Target, a bacterial UspA domain-containing protein: MKILVGYDGTNAAKEALNLVKMHAKSFGATVDIVTSMEKGTENERERIEQAERGLEWAKSLFEDDNLECNTHLLIRGLAPGEDLVQFAEENQVDEIVVGVKRRSKVGKLLMGSTAQFIILQASCPVVSVK

Starting antibody Fv: VH: QVQLQESGPGLVKPSETLSLTCTVSGFSIRGSDWHWVRQAPGKGLEWLGVIKSSGRTNYNTPFTSRLTISVDTSKNQFSLKLSSVTAADTAVYYCARYYNGRLQHWGQGTLVTVSS VL: EIVLTQSPDFQSVTPKEKVTITCRASQSIGYMLHWYQQKPDQSPKLLIKHTLLRHSGIPSRFSGSGSGTDFTLTINSLEAEDAATYYCQQFHSYPYTFGQGTKLEIK

Here is the predicted structure of the unmutated complex.
């Protein structure tokens, strides 16, 4: 079993990592942690360095439990939702876990375009974490 | 701390099957994608293929009919078989681990000579 | 299949000079390109990852730039130990491919 978790450094993404850790222990699953970046116009070196450090941190959460985990930084011209869905298909991922923002201060449900795309387009189960 | 070591015969006869094993230590083979790359004497690097953690394979186009990559998780090893070899298959063969999006860990390479 | 074309194939260079090696992809690959260094009788060594980032332990004289289809490896002040063959490699899609290599020799 292989679990994909999208990671963008948000608190919701960090909560998604905690859920994936529980699932990987329970199922004996391997984990792919993926950060997808759209190409920026400036400071790409700093943005890529920060993403790499974020992925290293996220991977460290799995080391204490001897969980098999790999990280991936994808900057291949795709929007993040498309990129995660395509990665999941290319790597035969069994479950995608994503962090989502469920509510705004005015009580309205908000879901980012990335999470919406993944939920609607993925061919495997998607778990959202708030 | 990941270490890869290629092993197998250094000499193979034409038309026979080249068979190599890569032994992985310091990490479980289950969670990664494992690659073979070769280099003919005096030539550049040529990607042969990968076996993914799912067990699925992807082979470079010239090798799709001759190449088999497989995993033995009980031995923490993966292997390469290349059938119907000719002198053109004489090369140093490297096994490599795909780690964080790159081929970061390489074996030392083993020369295989195809000769009568 | 994504073809990577390196230039030049070979360059004889003087120590302390700036060296530029280019890699051109047959289609856009974003930042999904690595650079490797291979010294004689050695395995390839990762130099630059994701077009821009030096791998751990790589000297600061090495830098990468570019995106899309046009990529550059730069050695700002060449040292004698930098005599090697350099390869770009795309990891955008299978089959993964290498450039044909650029051999640097010291004058």
């Amino acid at each position: 079993m292989k679990i994909l978790v999208g990671y963008d450094g948000t608190n919701a993404a960090k909560e998604a990592l905690n859920l994936v850790k529980m699932h990987a222990k329970s199922f004996g699953a391997t984990v792919d942690i993926v950060t997808s970046m759209e190409k920026g116009t400036e400071n790409e070196r700093e943005r890529i360095e920060q993403a790499e450090r974020g992925l290293e941190w996220a991977k460290s959460l799995f080391e204490d439990d001897n969980l098999e985990c790999n990280t991936h930084l994808l900057i291949r011209g795709l929007a993040p939702g498309e990129d995660l869905v395509q990665f999941a298909e290319e790597n035969q991922v069994d479950e995608i876990v994503v962090g989502v923002k469920r509510r705004s201060k005015v009580g309205k449900l908000l879901m980012g375009s990335t999470a919406q795309f993944i939920i609607l387009q993925a061919s495997c189960p998607v778990v959202s974490v708030k | 701390q990941v270490q890869l070591q290629e092993s197998g015969p250094g000499l193979v006869k034409p038309s026979e099957t080249l068979s190599l094993t890569c032994t992985v230590s310091g990490f479980s083979i289950r969670g990664s994608d494992w690659h073979w790359v070769r280099q003919a004497p005096g030539k550049g690097l040529e990607w042969l293929g990968v076996i993914k953690s799912s067990g699925r394979t992807n082979y470079n186009t010239p090798f799709t009919s001759r190449l088999t990559i497989s995993v033995d998780t009980s031995k923490n090893q993966f292997s390469l078989k290349l059938s119907s070899v000719t002198a053109a298959d004489t090369a140093v063969y490297y096994c490599a681990r795909y780690y964080n999006g790159r081929l970061q860990h390489w074996g030392q390479g083993t020369l295989v000579t195809v000769s009568s | 299949e994504i073809v990577l074309t390196q230039s030049p194939d070979f360059q004889s260079v003087t120590p302390k000079e700036k060296v530029t090696i280019t890699c051109r992809a047959s289609q856009s690959i974003g930042y999904m390109l690595h650079w490797y260094q291979q010294k004689p009788d050695q395995s390839p060594k990762l130099l630059i990852k994701h077009t821009l980032l030096r791998h751990s332990g790589i000297p600061s004289r090495f830098s990468g730039s570019g995106s899309g289809t046009d990529f550059t490896l730069t050695i700002n002040s060449l040292e004698a130990e930098d005599a090697a063959t350099y390869y770009c490699q795309q990891f955008h899609s299978y089959p993964y491919t290498f450039g044909q290599g650029t051999k640097l020799e010291i004058k």

The site combined an exposed strand around N70 to L74, the loop residues I75 and R76, and a helical face from E44 to K59, with a further patch at E89 to Q92. Binder residues carry the prefix H: (heavy chain) or L: (light chain), and target residues carry none. Numbering is sequential along each chain and follows no antibody scheme. All structures and outcomes were computed by a structure prediction model, without experimental checks.

## Variant 1: H:Y99E

H:Y99E, in CDR-H3, gave a predicted binder about as good as the start. The tyrosine had rested against K59, whereas the glutamate only grazed K59 and N70 and formed no salt bridge, despite its complementary charge. The start remained the working design.

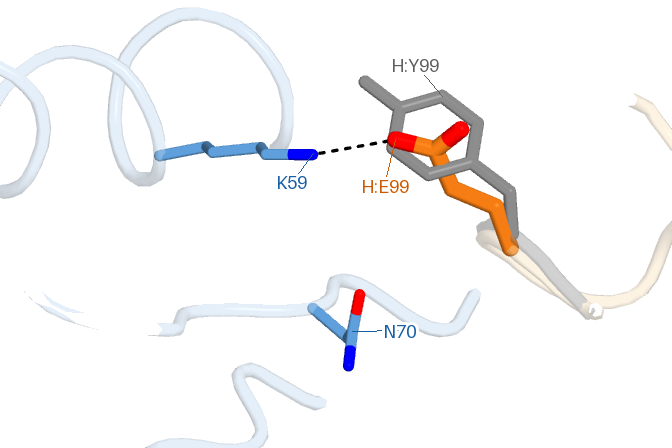
H:Y99E near K59 and N70, with the old side chain gray, the new one orange and target residues blue. The close-ups each come from a single predicted structure, whose polar contacts are dashed; the description keeps to bonds found in a majority of the models.

## Variant 2: H:S28D

Predicted binding was essentially unchanged by H:S28D in CDR-H1, and the mutation was dropped. The serine had made marginal contact with E68, and the aspartate put a like charge beside it. H:R30 also lost its hydrogen bond to the G28 backbone, so this edge of the interface appeared tolerant.

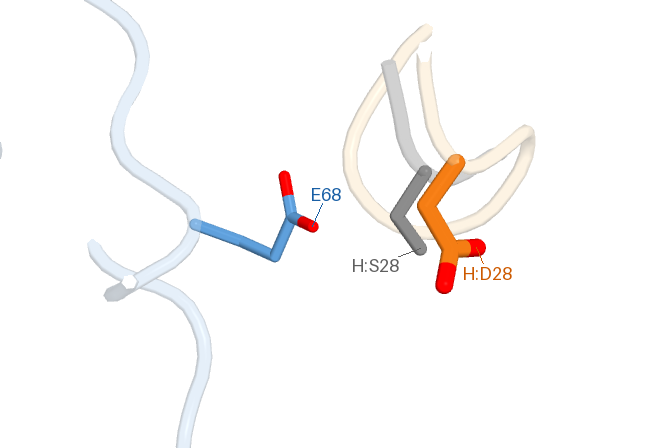
H:S28D beside target residue E68.

## Variant 3: H:Y98Q

H:Y98Q in CDR-H3 produced a better predicted binder, which became the working design. The tyrosine had no stable target contact, and the glutamine only brushed N70 and H72. Elsewhere, H:K52 moved its hydrogen bond from N91 to the E90 backbone, H:S54 stopped packing against Q92, H:N100 lost a hydrogen bond to the T71 backbone, and H:R97 approached the like-charged K59. These shifts did not readily explain the gain.

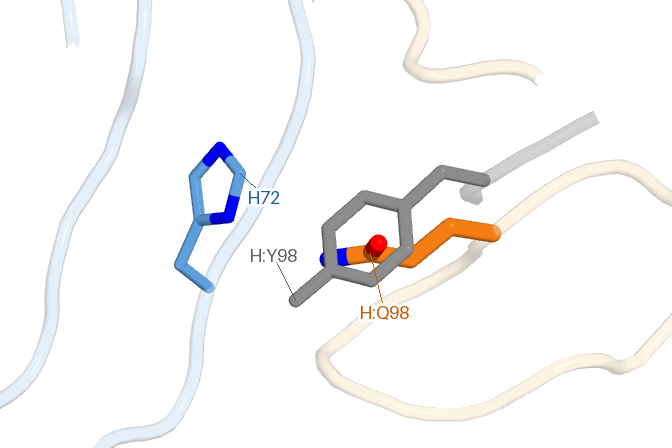
H:Y98Q with target residue H72.

## Variant 4: L:Y94T

The variant carrying L:Y94T in CDR-L3 was a better predicted binder and was carried forward. Neither side chain touched the target consistently. However, H:R56 gained packing against E90 and a hydrogen bond to its backbone, and H:N100 settled against T71. The smaller residue may have acted indirectly, by letting the heavy-chain loops adjust.

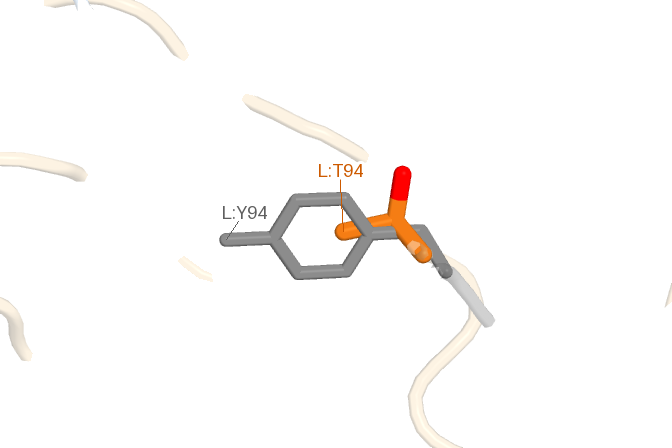
L:Y94T, with no target residue close enough to be drawn.

## Variant 5: H:Y99R and L:H50A

Combining H:Y99R with L:H50A in CDR-L2 gave a far poorer predicted binder, and neither was kept. In the working design H:Y99 hydrogen-bonded to E56, and the arginine replaced this with a salt bridge. L:H50 had packed against I48, L73 and I75 and hydrogen-bonded to the L73 backbone, whereas alanine scarcely reached I48. Losing the histidine was the likelier cause, although the mutations were not separated.

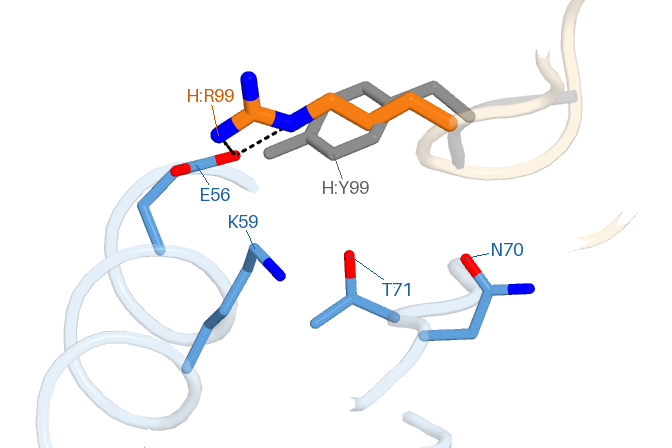
H:Y99R among target residues E56, K59, N70 and T71.

## Variant 6: L:L53W

With L:L53W in CDR-L2, the Fv was a much poorer predicted binder, and leucine was retained. It had lain against R45, I48 and E49 on the helix, and tryptophan lost the I48 contact. L:Y31 also left I48, and H:N100 lost its packing and backbone hydrogen bond with T71. The bulky indole probably disturbed the seating of neighbouring loops.

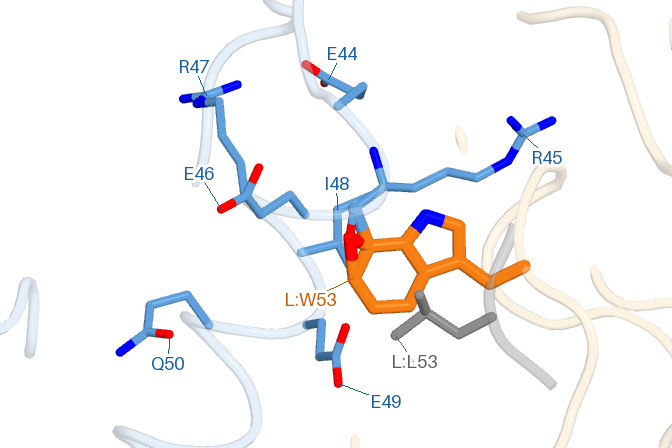
L:L53W against target residues E44 to Q50.

## Variant 7: H:S32N

H:S32N in CDR-H1 made no appreciable difference to predicted binding and was set aside. Serine and asparagine both only skimmed N70, so the amide added no evident interaction.

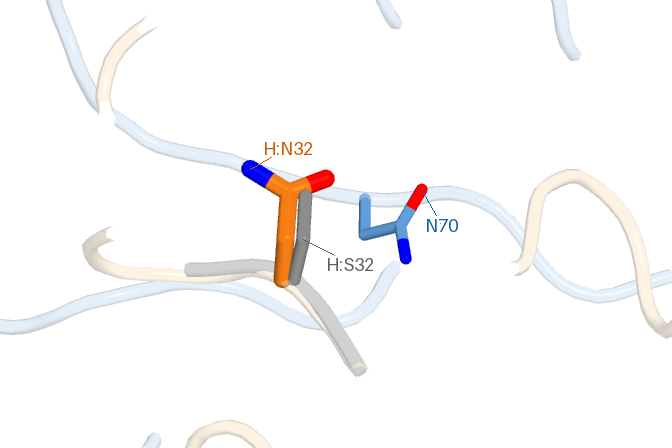
H:S32N near target residue N70.

## Variant 8: L:L52D and L:L53V

The CDR-L2 pair L:L52D and L:L53V yielded a far poorer predicted binder and was discarded. L:L52 had packed against E44 and R45, with a hydrogen bond from its backbone to R45, but aspartate made only glancing contacts. Valine preserved the contacts of L:L53 with R45, I48 and E49. Packing was also lost between H:R56 and E90 and between L:Y31 and I48. A short carboxylate near E44 was plausibly a poor substitute for a nonpolar surface.

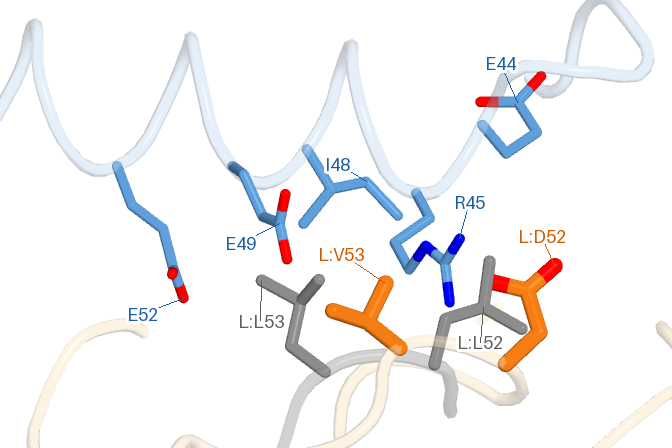
L:L52D and L:L53V with target residues E44, R45, I48, E49 and E52.

## Variant 9: H:Y99F

H:Y99F made the Fv a poorer predicted binder and was not adopted. Removing the hydroxyl eliminated the hydrogen bond to E56 and left the ring in faint contact with T71, while L:L53 came away from R45. Since glutamate had been tolerated here, the position seemed to prefer a polar tip to a purely hydrophobic ring.

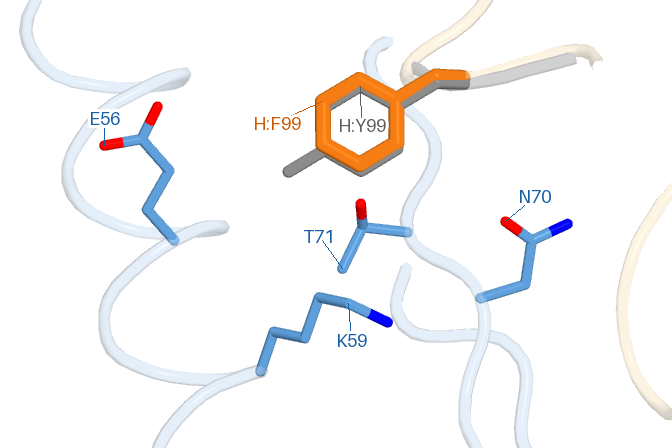
H:Y99F with target residues E56, K59, N70 and T71.

## Variant 10: L:L53V

On its own, L:L53V gave a comparable predicted binder, leaving the working design unchanged. Valine held I48 and E49 but not R45, and the L:L52 backbone lost its hydrogen bond to R45. This tolerance implicated L:L52D, alone or in combination with the valine, in the large loss of variant 8.

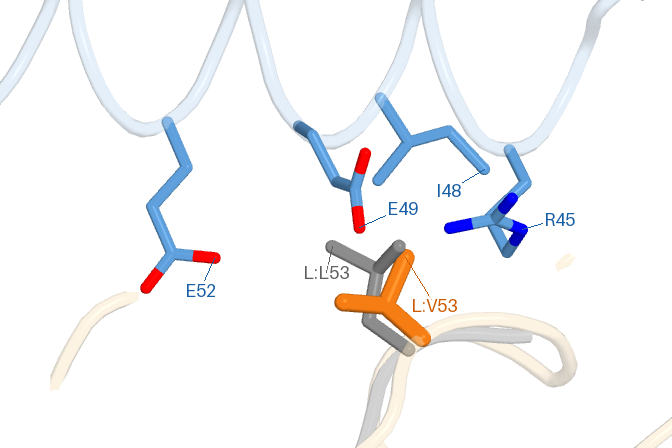
L:L53V beside target residues R45, I48, E49 and E52.

## Variant 11: H:S32H

The H:S32H variant was neither a better nor a poorer predicted binder, so serine stayed. Histidine packed against N70, which serine had hardly reached, but the added contact brought no clear benefit.

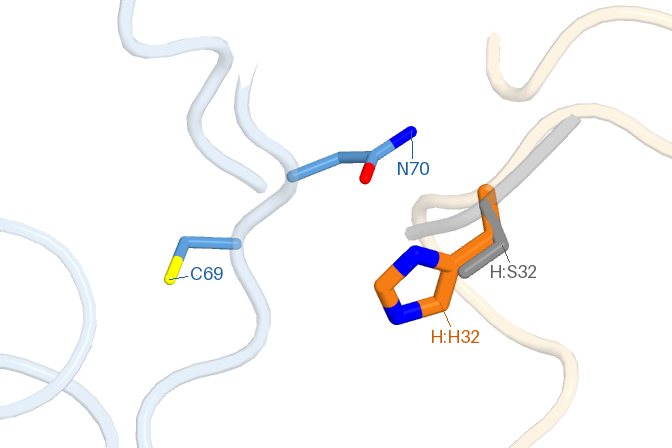
H:S32H next to target residues C69 and N70.

## Variant 12: L:Y31F

L:Y31F in CDR-L1 left predicted binding about level and was not retained. Phenylalanine lost the contact with K39 but kept the packing against E44, I48 and I75 and the backbone-to-backbone hydrogen bond with I75. The ring and main chain therefore appeared to matter more than the hydroxyl.

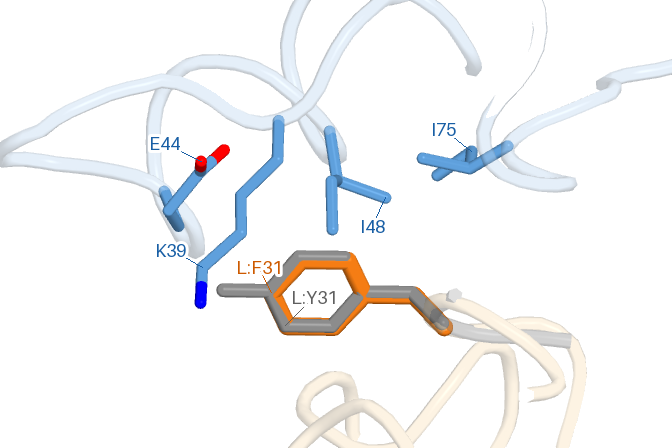
L:Y31F among target residues K39, E44, I48 and I75.

## Variant 13: H:Y99E and L:Y31F

Together, H:Y99E and L:Y31F gave a predicted binder on a par with the working design, which stood. This time the glutamate formed a salt bridge with K59 in place of the tyrosine's hydrogen bond to E56, and phenylalanine kept all the contacts of L:Y31. One polar interaction may simply have replaced another.

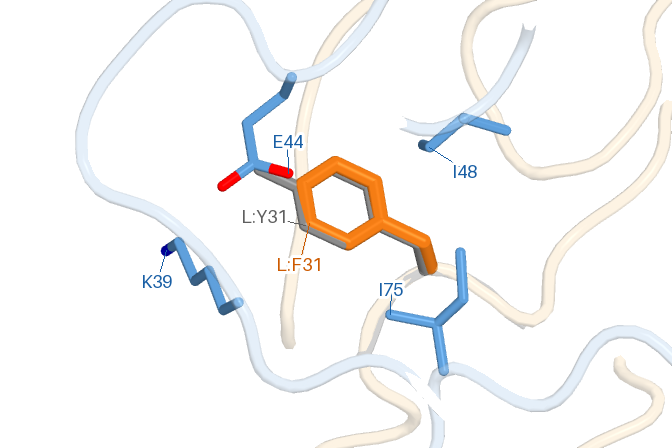
L:Y31F in the double variant, with target residues K39, E44, I48 and I75.

## Variant 14: H:G101D and L:R54L

H:G101D in CDR-H3 and L:R54L in CDR-L2 made a better predicted binder, and both entered the working design. The glycine had no stable target contact, whereas aspartate packed against H72 and hydrogen-bonded to it and to the L73 backbone. Neither arginine nor leucine at L:54 engaged the target steadily. Packing of H:R30 with T30, H:N100 with T71 and L:H50 with I48 was lost. The new bonds to the strand were a plausible source of the gain, but neither mutation was tested alone.

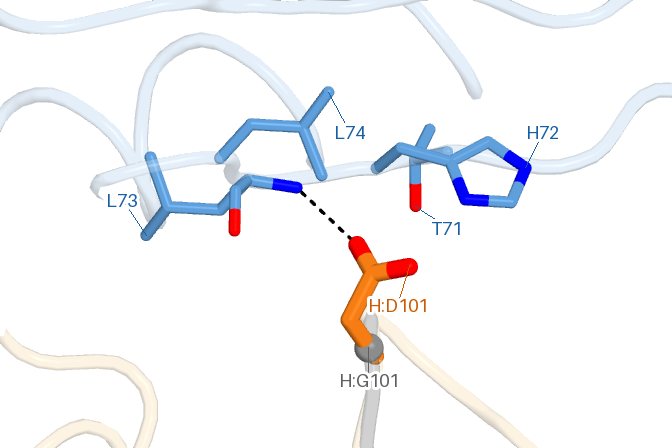
H:G101D alongside target residues T71, H72, L73 and L74.

## Variant 15: L:L52Q

L:L52Q resulted in a much poorer predicted binder and was rejected. Glutamine exchanged the leucine's packing against E44 and R45 for contact with T41 and hydrogen bonds to the backbone of G40, T41 and E42. Across the interface, H:S54 and H:R56 lost their bonds to the backbone of E89 to N91, although H:K52 and H:R56 gained others to N91 and Q92. As with aspartate, a polar side chain seemed unable to replace leucine on the helix.

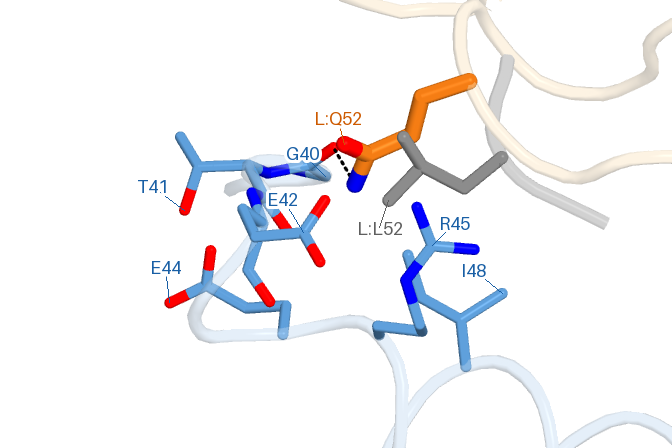
L:L52Q with target residues G40, T41, E42, E44, R45 and I48.

## Final design and target preferences

The best design overall was variant 14, which carried H:Y98Q, H:G101D, L:R54L and L:Y94T. It was a far better predicted binder than the start, and its interface was modelled with confidence.

Final sequence: VH: QVQLQESGPGLVKPSETLSLTCTVSGFSIRGSDWHWVRQAPGKGLEWLGVIKSSGRTNYNTPFTSRLTISVDTSKNQFSLKLSSVTAADTAVYYCARQYNDRLQHWGQGTLVTVSS VL: EIVLTQSPDFQSVTPKEKVTITCRASQSIGYMLHWYQQKPDQSPKLLIKHTLLLHSGIPSRFSGSGSGTDFTLTINSLEAEDAATYYCQQFHSTPYTFGQGTKLEIK

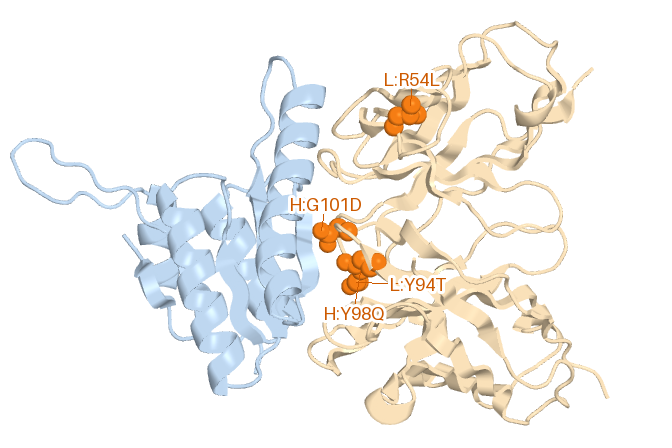
The final complex, with the target pale blue, the binder pale orange and side chains that differ from the start as orange spheres.

On the helix, the predictions favored medium-sized aliphatic side chains: leucine at L:52, and leucine or valine at L:53. Beside them, either tyrosine or phenylalanine at L:31 covered I48 and I75. Along the strand, they favored side chains able to hydrogen-bond, with L:H50 and H:D101 engaging the L73 backbone and H:N100 engaging T71, although the evidence for the first two came from paired mutations and the third was never varied. Other unvaried contacts included salt bridges from H:R102 and L:K49 to E52, packing of L:M32 and L:H92 against R76, and hydrogen bonds from CDR-H2 to the backbone of E89 to N91.

The predictions also favored tyrosine or glutamate at H:99, and the smaller glutamine and threonine over tyrosine at H:98 and L:94, while the mutations tried at H:28 and H:32 made little difference. They argued against polar or acidic residues at L:52, tryptophan at L:53, phenylalanine at H:99 and, probably, shortening L:H50 to alanine.